# Reshaping a nanobody against a bacterial carboxymuconolactone decarboxylase

The target, a bacterial carboxymuconolactone decarboxylase: MSSGADFSDRVSSRVEIGYPDFATLPAQVREKFENLPTKVNFFRMMGYSPGTFVEIIDLTNAIFKNLTLKDYHKELLVLSVAAYADATYEWEQHVSVAQAAGVREEQFVAIAEARLDDRDAFVEDERILLRFAHAILDKGKAPGVLFKRALDHFSVQELADAMIVIGYYRMLSGFIQTFDLPIDPQQDGTWTKGL

The starting nanobody (VHH): QVQLQESGGGLVQPGGSLRLSCAASGRIRVIVALGWFRQAPGKGREFVASIRRSDGSTDYTDSVKGRFTISRDNAKNTMYLQMNNLKPEDTATYYCARILATRPGGGGPYHLHWGQGTQVTVSS

Folding the sequences together gives this model.
């Protein structure tokens, strides 16, 4: 029986895995890594799958730049996946991105509390999108009635994008939590002062 | 629904001590830290102390450093603020809060969920 105590340090049985040595990896992997604008911990650790490294980076870029689904809806999905998986790394990396895309404070709180039907936080198309994501995460598919309702608000292309985002960030959360990646260093103290 | 319940406030003489407790109930996911804030009459809420979920690191506002200690008890799902050498300036309503994130580059909103507060009064 798990209660997921929120104050706890996750009582850690951490397996400590160092980052891979990119100097030992194929040249195209090394070059792709060296050309990254920011070498966040997730990308560094992905060097342990050198056979997918280039493609994972390119897919990440496509998710940020090439979707038909709007950035606002994509970020609602990313936060929903992170909350579902209790993936603090994923959540923290996307707070500023989601805020810049227009996600409001009450929506962050509602997603974190799994209040996906909150009528004060979300309008109808947003609630349907979050239910669509939850069904896929929880049951492996969106039931046909829910999928038909989602199609009243989103194109097939937008929903295909949504499914890619959901699956991609679910895979990320599993990787991040299994490898126990530390949060990237950036902002200690600033969030305590800007109330 | 998450609920935060503060307790342990009271009336104390200058130089005295109090220990505040914050018990959490319900399922809370994706938090960065827990913290204590306080509000004196006629003033806005100010940050007092925080403890980070991921590594247990702590932060304090300057006026309480060396006097206050934040800690947690994982078995009880409870956070504490030990307040020593209390001064009249520490008189306030103290709130615990859930911290979900801050904006990069400073000054962004916290995504907070507040308790009801507990009164601390330091007077002769």
């Amino acid at each position: 029986m798990s209660s997921g105590a929120d104050f706890s340090d996750r009582v850690s049985s951490r397996v400590e895995i160092g980052y891979p040595d990119f100097a030992t990896l194929p040249a195209q992997v090394r070059e792709k890594f060296e050309n990254l604008p920011t070498k966040v911990n997730f990308f560094r650790m992905m060097g342990y799958s050198p056979g997918t490294f280039v493609e994972i980076i390119d897919l990440t870029n496509a998710i940020f730049k090439n979707l038909t689904l709007k950035d606002y809806h994509k970020e609602l999905l990313v936060l929903s996946v992170a909350a579902y998986a209790d993936a603090t790394y994923e959540w923290e990396q996307h707070v500023s991105v989601a805020q810049a895309a227009g996600v409001r404070e009450e929506q962050f709180v509602a997603i974190a509390e799994a209040r996906l039907d909150d009528r004060d936080a979300f309008v109808e198309d947003e609630r349907i999108l979050l239910r669509f994501a939850h069904a896929i995460l929880d049951k492996g598919k969106a039931p046909g009635v829910l999928f038909k309702r989602a199609l009243d608000h989103f194109s097939v292309q937008e929903l295909a994008d949504a499914m890619i985002v959901i699956g991609y960030y679910r895979m990320l959360s599993g990787f991040i939590q299994t490898f126990d990646l530390p949060i990237d260093p950036q902002q200690d103290g600033t969030w305590t002062k800007g109330l | 629904q998450v609920q935060l319940q503060e307790s342990g406030g009271g009336l104390v003489q200058p130089g005295g001590s109090l220990r505040l407790s914050c018990a959490a109930s319900g399922r809370i996911r994706v938090i960065v830290a827990l913290g204590w804030f306080r509000q004196a009459p006629g003033k806005g809420r100010e940050f007092v102390a925080s403890i980070r979920r991921s590594d247990g690191s702590t932060d304090y506002t300057d006026s309480v450093k060396g006097r206050f200690t934040i800690s947690r008890d994982n078995a009880k799902n409870t956070m504490y603020l030990q307040m020593n050498n209390l001064k009249p300036e520490d008189t306030a309503t103290y709130y615990c809060a859930r911290i979900l994130a801050t904006r990069p580059g400073g000054g962004g909103p916290y995504h907070l969920h507040w308790g009801q507060g507990t009164q601390v009064t330091v007077s002769s």

In the starting model, the binder's CDR1 lies against target Ala83, Asp86 and Trp91, CDR2 reaches target Glu92, and CDR3 crosses a helical surface that includes target Val95 and Val109. The framework meets a target loop around Phe7. All structures and binding outcomes described here come from computation, not from experiment.

Edits are always in the binder, and each mutant is built on the best design so far and compared with it. Numbering is sequential along each chain and follows no antibody scheme.

## 1. p.Ile99His/p.Tyr110Leu

In CDR3, Ile99 rests against target Trp191, while Tyr110 grazes target Glu105. The pair of edits is predicted to be harmful and is dropped. The mutant cannot be placed reliably on the target, so there are no new contacts to explain the loss.

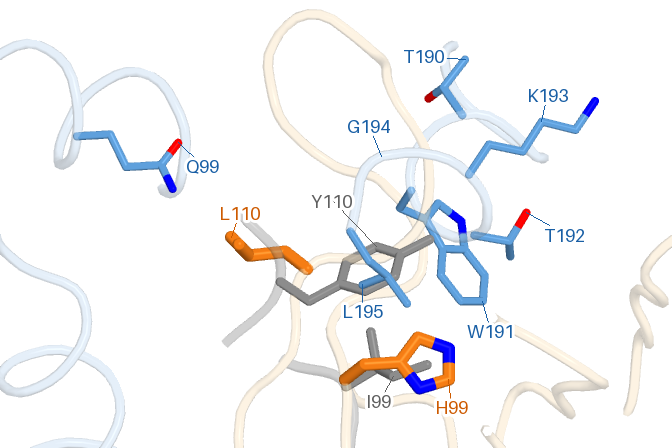
p.Ile99His/p.Tyr110Leu laid onto the earlier pose, with old side chains in gray, new ones in orange and target residues, including Gln99 and Trp191, in blue. These views use one predicted model apiece and draw its polar contacts as dashes; the text follows the consensus of the predictions, so the two can differ.

## 2. p.Ile28Asn/p.Val30Arg

In CDR1, Ile28 contacts target Asp6, and Val30 sits among target Ala83, Asp86, Trp91 and Ala112. These edits are predicted to be very harmful, and the starting design stands. No dependable pose emerges. Arginine may be too long for the space around position 30, though its effect cannot be separated from that of Asn28.

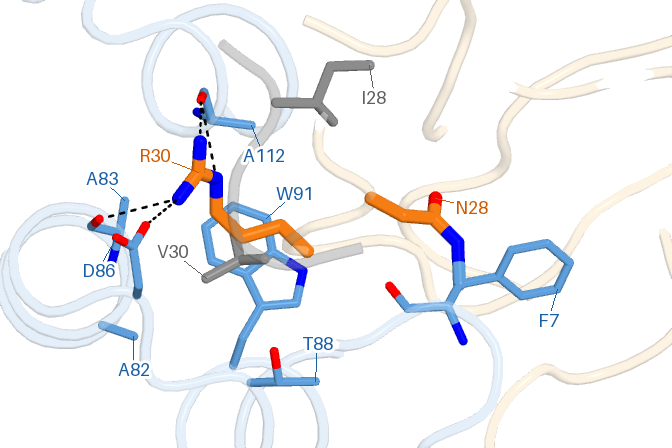
p.Ile28Asn/p.Val30Arg with target Phe7, Ala83, Asp86 and Trp91.

## 3. p.Ile28Tyr/p.His111Tyr

Ile28 lies against target Asp6 and hydrogen-bonds to it through the backbone, while His111 in CDR3 meets target Glu105 and Phe108. The change is predicted to be harmless, with no gain, and is not kept. The binder shifts, Tyr28 settles against target Phe7, and Tyr111 only skims the surface. Neither original side chain seems indispensable.

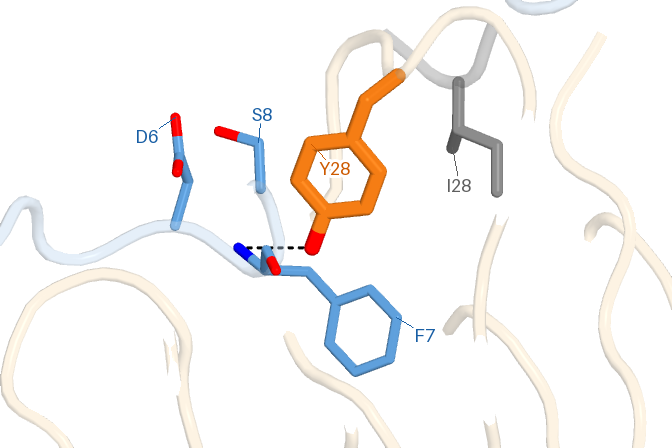
p.Ile28Tyr beside target Asp6, Phe7 and Ser8.

## 4. p.Arg29Phe/p.Ile99Gly

Arg29 in CDR1 hydrogen-bonds to the backbone of target Tyr84 and leans on target Asp86; Ile99 touches target Trp191. Predicted to be very harmful, this mutant is discarded. It has no trustworthy pose. Glycine could loosen the base of CDR3, and phenylalanine cannot supply arginine's hydrogen bond, but both explanations are conjecture.

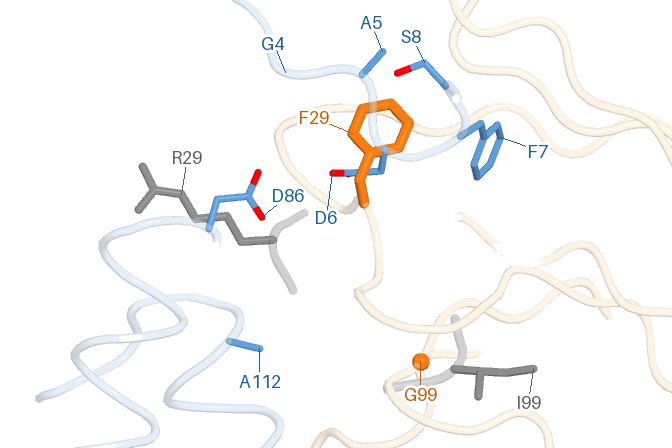
p.Arg29Phe/p.Ile99Gly laid onto the earlier pose, with target Asp6, Phe7 and Asp86.

## 5. p.Arg103Pro/p.Pro104Ser

These CDR3 neighbours make only glancing contact, Arg103 with target Gln99 and Pro104 with target Ser96. The edits are predicted to be helpful, and both are carried forward.

In a shifted pose, Pro103 has no stable partner and Ser104 just reaches target Gln187. Binder Tyr110 gains packing against target Phe108, while binder Ile28 leaves target Asp6. Since proline restricts the backbone, moving it by one position may act mainly through loop shape.

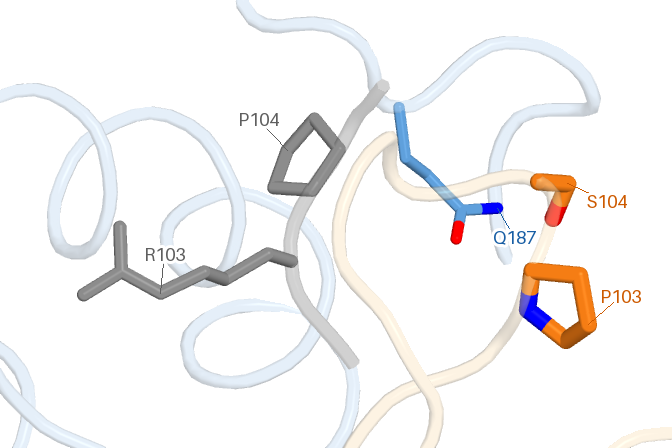
p.Arg103Pro/p.Pro104Ser near target Gln187, with the old binder laid onto the new pose.

## 6. p.Val30Ile/p.Arg53Tyr

Val30 now nestles among target Ala83, Asp86, Ala87 and Trp91, and Arg53 in CDR2 hydrogen-bonds to target Thr88. The prediction is harmless but no better, so neither edit is retained. Although the pose moves, Ile30 keeps the same packing partners, and Tyr53 lies against target Asp6. The edits could each be neutral or could offset one another.

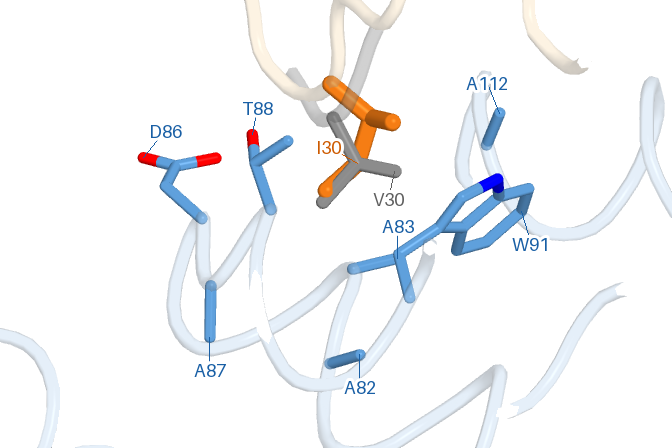
p.Val30Ile among target Ala83, Asp86, Ala87 and Trp91.

## 7. p.Ser54Gln/p.Gly108Asn

Ser54 in CDR2 touches target Ile183, whereas Gly108 in CDR3 has no lasting contact. These edits are predicted to be harmless, leaving the best design so far unchanged. Gln54 reaches target Pro182 as well as Ile183, and Asn108 finds no steady partner. Both positions appear to have room for a larger polar group.

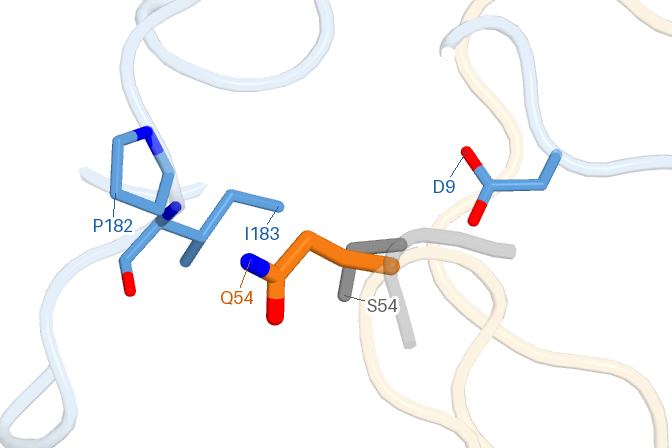
p.Ser54Gln with target Asp9, Pro182 and Ile183.

## 8. p.Val30Ile/p.Leu112Ala

Val30 occupies the niche by target Ala83 and Trp91, and Leu112 in CDR3 leans on target Glu113. Together the edits are predicted to be helpful, and this becomes the best design so far.

Ile30 fits against target Ala83, Asp86 and Trp91, while binder Ala112 scarcely reaches target Glu113. Elsewhere, binder Pro103 now meets target Val95 and Gln99. Trimming the leucine may let CDR3 settle, and isoleucine may fill the niche better, but neither edit is tested alone.

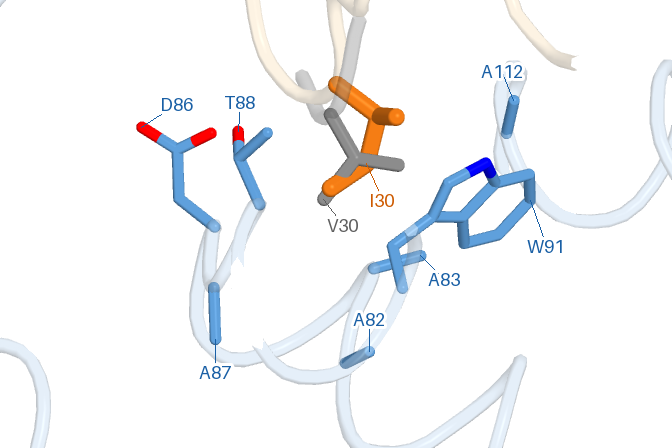
p.Val30Ile with target Ala83, Asp86, Trp91 and Ala112.

## 9. p.Arg29Ile/p.Gly105Thr

Arg29 now only brushes the surface around target Tyr84, and the backbone of Gly105 in CDR3 hydrogen-bonds to target Gln99. The combination is predicted to be harmful and is left behind.

Ile29 gains packing against target Ala83, Ala112 and Ala114, but binder positions 105 and 106 lose their bonds to target Gln99. Threonine, branched close to the backbone, may resist a turn that glycine takes easily.

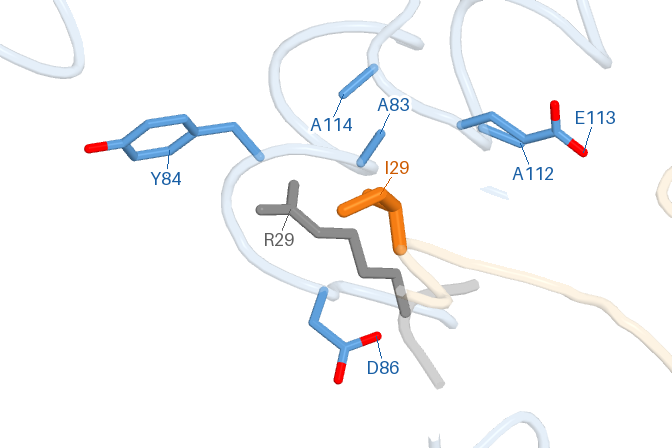
p.Arg29Ile near target Ala83, Tyr84, Ala112 and Ala114.

## 10. p.Ser104Phe/p.Gly106Thr

Ser104 hydrogen-bonds to target Ser96 through backbone and side chain and touches target Asp188; the Gly106 backbone bonds to target Gln99. Replacing them is predicted to be harmful, so both stay.

Phe104 rests on target Ser96 without hydrogen bonding, Thr106 disengages, and binder Gly105 loses its bond to target Gln99. Added bulk probably disturbs a close polar fit along this helix.

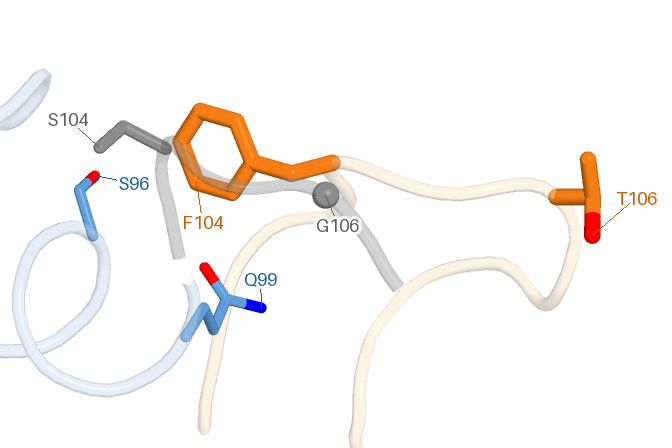
p.Ser104Phe/p.Gly106Thr by target Ser96 and Gln99, with the old binder laid onto the new pose.

## 11. p.Val32Ile/p.Ser54Asp/p.His111Ile

Val32 in CDR1 contacts target Glu92, Ser54 touches target Ile183, and His111 grazes target Glu105 and Val109. This set is predicted to be helpful, and all three edits go forward.

Ile32 extends to target Trp91, Asp54 and Ile111 keep their predecessors' contacts, and binder Arg98 forms a salt bridge with target Glu113. Extra nonpolar surface against the tryptophan is a plausible contribution, though the gain belongs to the edits jointly.

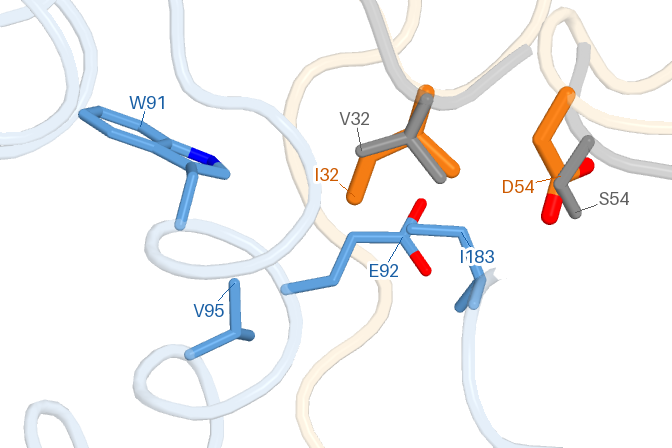
p.Val32Ile/p.Ser54Asp with target Trp91, Glu92, Val95 and Ile183.

## 12. p.Ile30Tyr/p.Ile31Leu

Ile30 sits against target Ala83, Asp86 and Trp91, while Ile31 lightly touches target Thr88. The edits are predicted to be harmful and are not adopted.

Tyr30 hydrogen-bonds to the backbone of target Ala83 and packs against target Ala83 and Ala112, no longer against Asp86 or Trp91. Leu31 has no consistent contact. The ring may be too large for the niche, although the neighbouring edit could contribute.

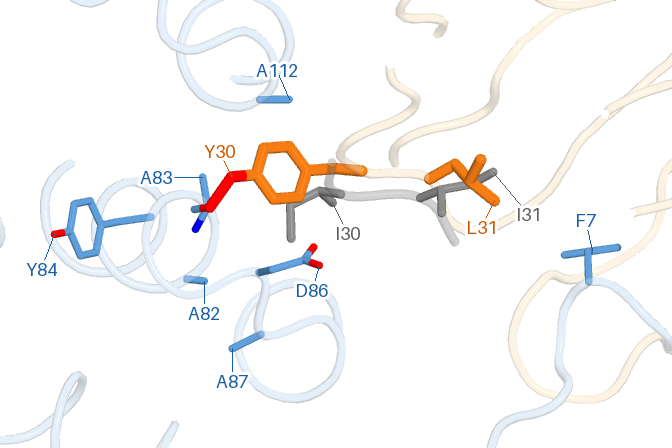
p.Ile30Tyr/p.Ile31Leu with target Phe7, Ala83, Asp86 and Ala112.

## 13. p.Ile30Val/p.Ile32Val/p.Asp54Ser

These edits restore starting residues where Ile30 and Ile32 both contact target Trp91 and Asp54 meets target Ile183. The reversal is predicted to be very harmful and is rejected.

The pose shifts. Val30 still touches target Trp91, but Val32 does not, and binder Pro103 comes away from target Val95. The three replaced residues seem collectively to help seat the binder, with their individual shares unresolved.

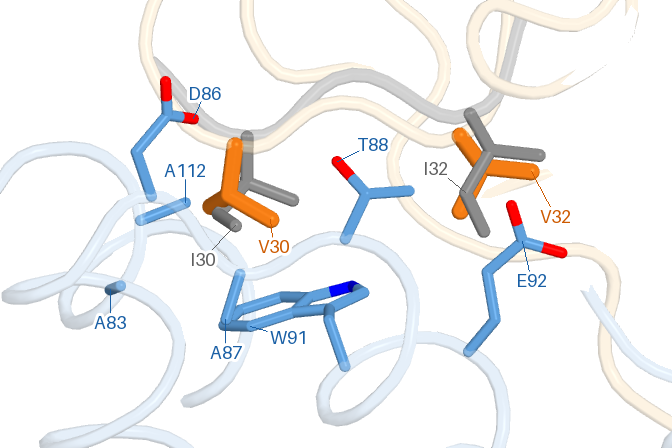
p.Ile30Val/p.Ile32Val among target Ala83, Asp86, Trp91 and Glu92.

## 14. p.Arg27Gly/p.Ile30Asn

Arg27 in CDR1 has no regular partner, and Ile30 lies against target Ala83, Asp86 and Trp91. This mutant is predicted to be harmless without improving matters, and it is set aside.

Asn30 hydrogen-bonds to the backbones of target Ala83 and Ala112, while binder Ile28 gains contacts along target Ala5 to Phe7. These may compensate for the lost isoleucine packing, suggesting that a compact polar residue can also fit here.

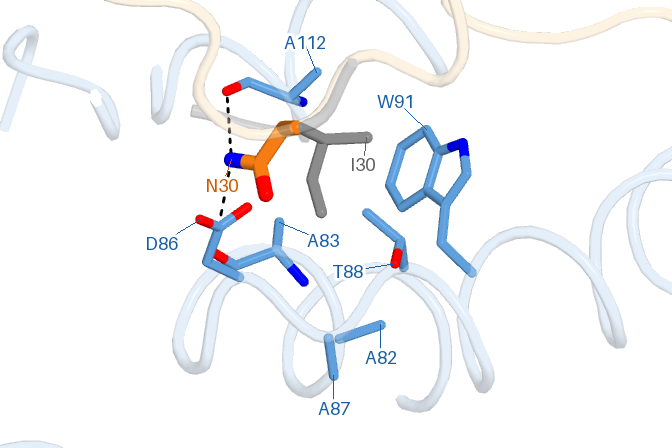
p.Ile30Asn with target Ala83, Asp86, Trp91 and Ala112.

## 15. p.Arg53Gln/p.Leu100Val

Arg53 lies along target Phe7 and Asp9 and hydrogen-bonds to target Thr88. Leu100 in CDR3 contacts target Val109 and Ala112, with its backbone bonded to target Trp91. Shortening both is predicted to be helpful, and the edits are kept.

Gln53 retains target Phe7, and Val100 retains target Ala112 and the backbone bond. Binder Ala112 and His113 now pack against target Glu113, whose salt bridge to binder Arg98 is lost. Smaller side chains may let the end of CDR3 approach more closely.

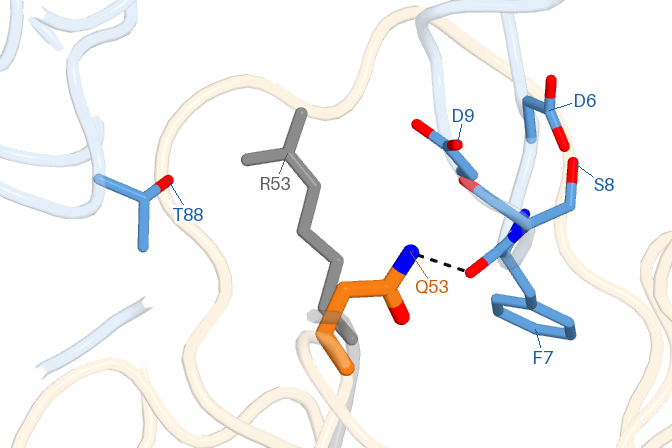
p.Arg53Gln beside target Phe7, Asp9 and Thr88.

## 16. p.Pro103Val/p.Gly106Ser/p.His113Met

Pro103 rests on target Val95 and Gln99, the Gly106 backbone bonds to that glutamine, and His113 hydrogen-bonds to target Glu113. The predicted effect is harmful, so the best design so far stands.

Val103 keeps only target Gln99, while Ser106 and Met113 lack stable contacts. Even the unedited binder Ser104 loses target Ser96 and Asp188, which suggests a disturbance spreading along the loop.

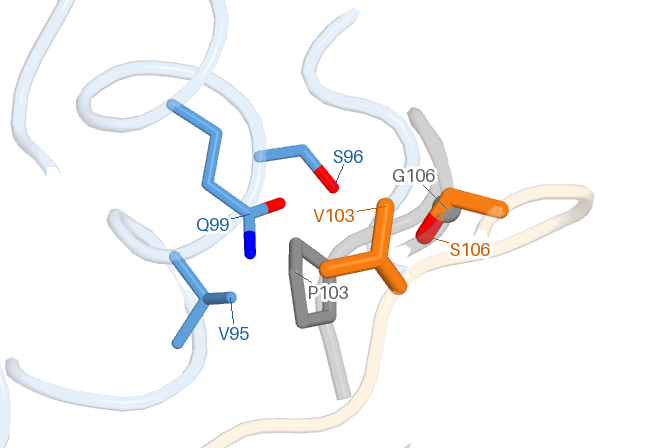
p.Pro103Val/p.Gly106Ser with target Val95, Ser96 and Gln99.

## 17. p.Ile32Glu/p.Ser104Asp/p.Gly105Asn

Ile32 touches target Glu92, Ser104 engages target Ser96 and Asp188, and the Gly105 backbone bonds to target Gln99. These edits are predicted to be very harmful, and none is retained. No reliable pose is found. Repulsion is a reasonable guess, since the new carboxylates would fall near target Glu92 and Asp188, and losing the glycine may add strain.

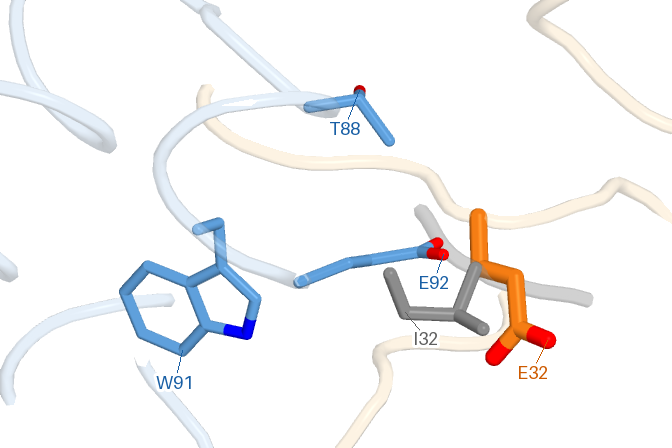
p.Ile32Glu near target Thr88, Trp91 and Glu92.

## 18. p.Ser104Pro/p.Ile111Ser

Ser104 hydrogen-bonds to target Ser96, while Ile111 skims target Glu105 and Val109. The pair is predicted to be harmful and is dropped.

Ser111 remains peripheral. Pro104 touches target Ser96 without bonding, and binder Gly105 and Gly106 lose their bonds to target Gln99. Proline, lacking both a hydroxyl and a backbone NH, is the likelier cause, though it is not tested alone.

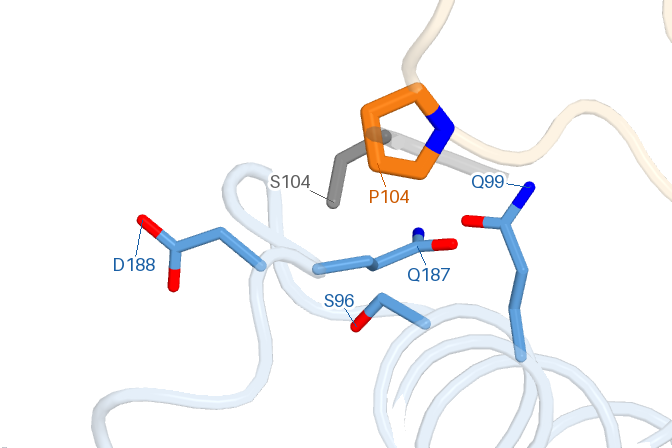
p.Ser104Pro with target Ser96, Gln99, Gln187 and Asp188.

## The resulting design and what the target favors

The best design overall is mutant 15: QVQLQESGGGLVQPGGSLRLSCAASGRIRIIIALGWFRQAPGKGREFVASIRQDDGSTDYTDSVKGRFTISRDNAKNTMYLQMNNLKPEDTATYYCARIVATPSGGGGPYIAHWGQGTQVTVSS

It carries p.Val30Ile/p.Val32Ile/p.Arg53Gln/p.Ser54Asp/p.Leu100Val/p.Arg103Pro/p.Pro104Ser/p.His111Ile/p.Leu112Ala. It is predicted to be far better than the start, and its interface is modelled with confidence.

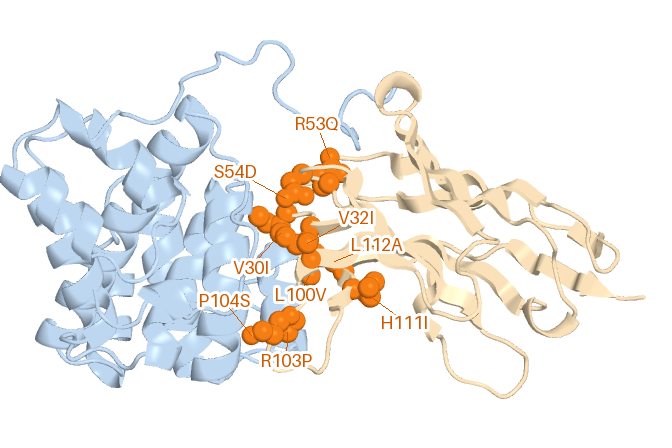
The whole final complex, with the target in pale blue, the binder in pale orange and side chains that differ from the start as orange spheres.

The predictions favor a compact CDR3 segment against target Val95, Ser96 and Gln99: proline at binder position 103 for packing, serine at 104 for hydrogen bonding, and glycines at 105 and 106 presenting their backbone. Once this segment is in place, every mutant that alters it fares worse, though each carries more than one edit. On either side, the backbone of binder Val100 bonds to target Trp91, binder Tyr110 to target Gln99, and binder His113 to target Glu113.

In CDR1, the models favor medium aliphatic side chains, with Ile30 against target Ala83, Asp86 and Trp91, and Ile32 against target Glu92. Asparagine at 30 is tolerated alongside p.Arg27Gly. Binder Arg52 pairs with target Glu92, while binder Ala24, Ile28, Leu34 and Gln53 gather around target Phe7. Shorter residues at binder positions 53, 100 and 112 do well in the combinations tried.

The predictions argue against tyrosine or arginine at binder position 30, acids at 32 and 104, and trading the CDR3 hydrogen bonds to target Ser96 and Gln99 for extra bulk.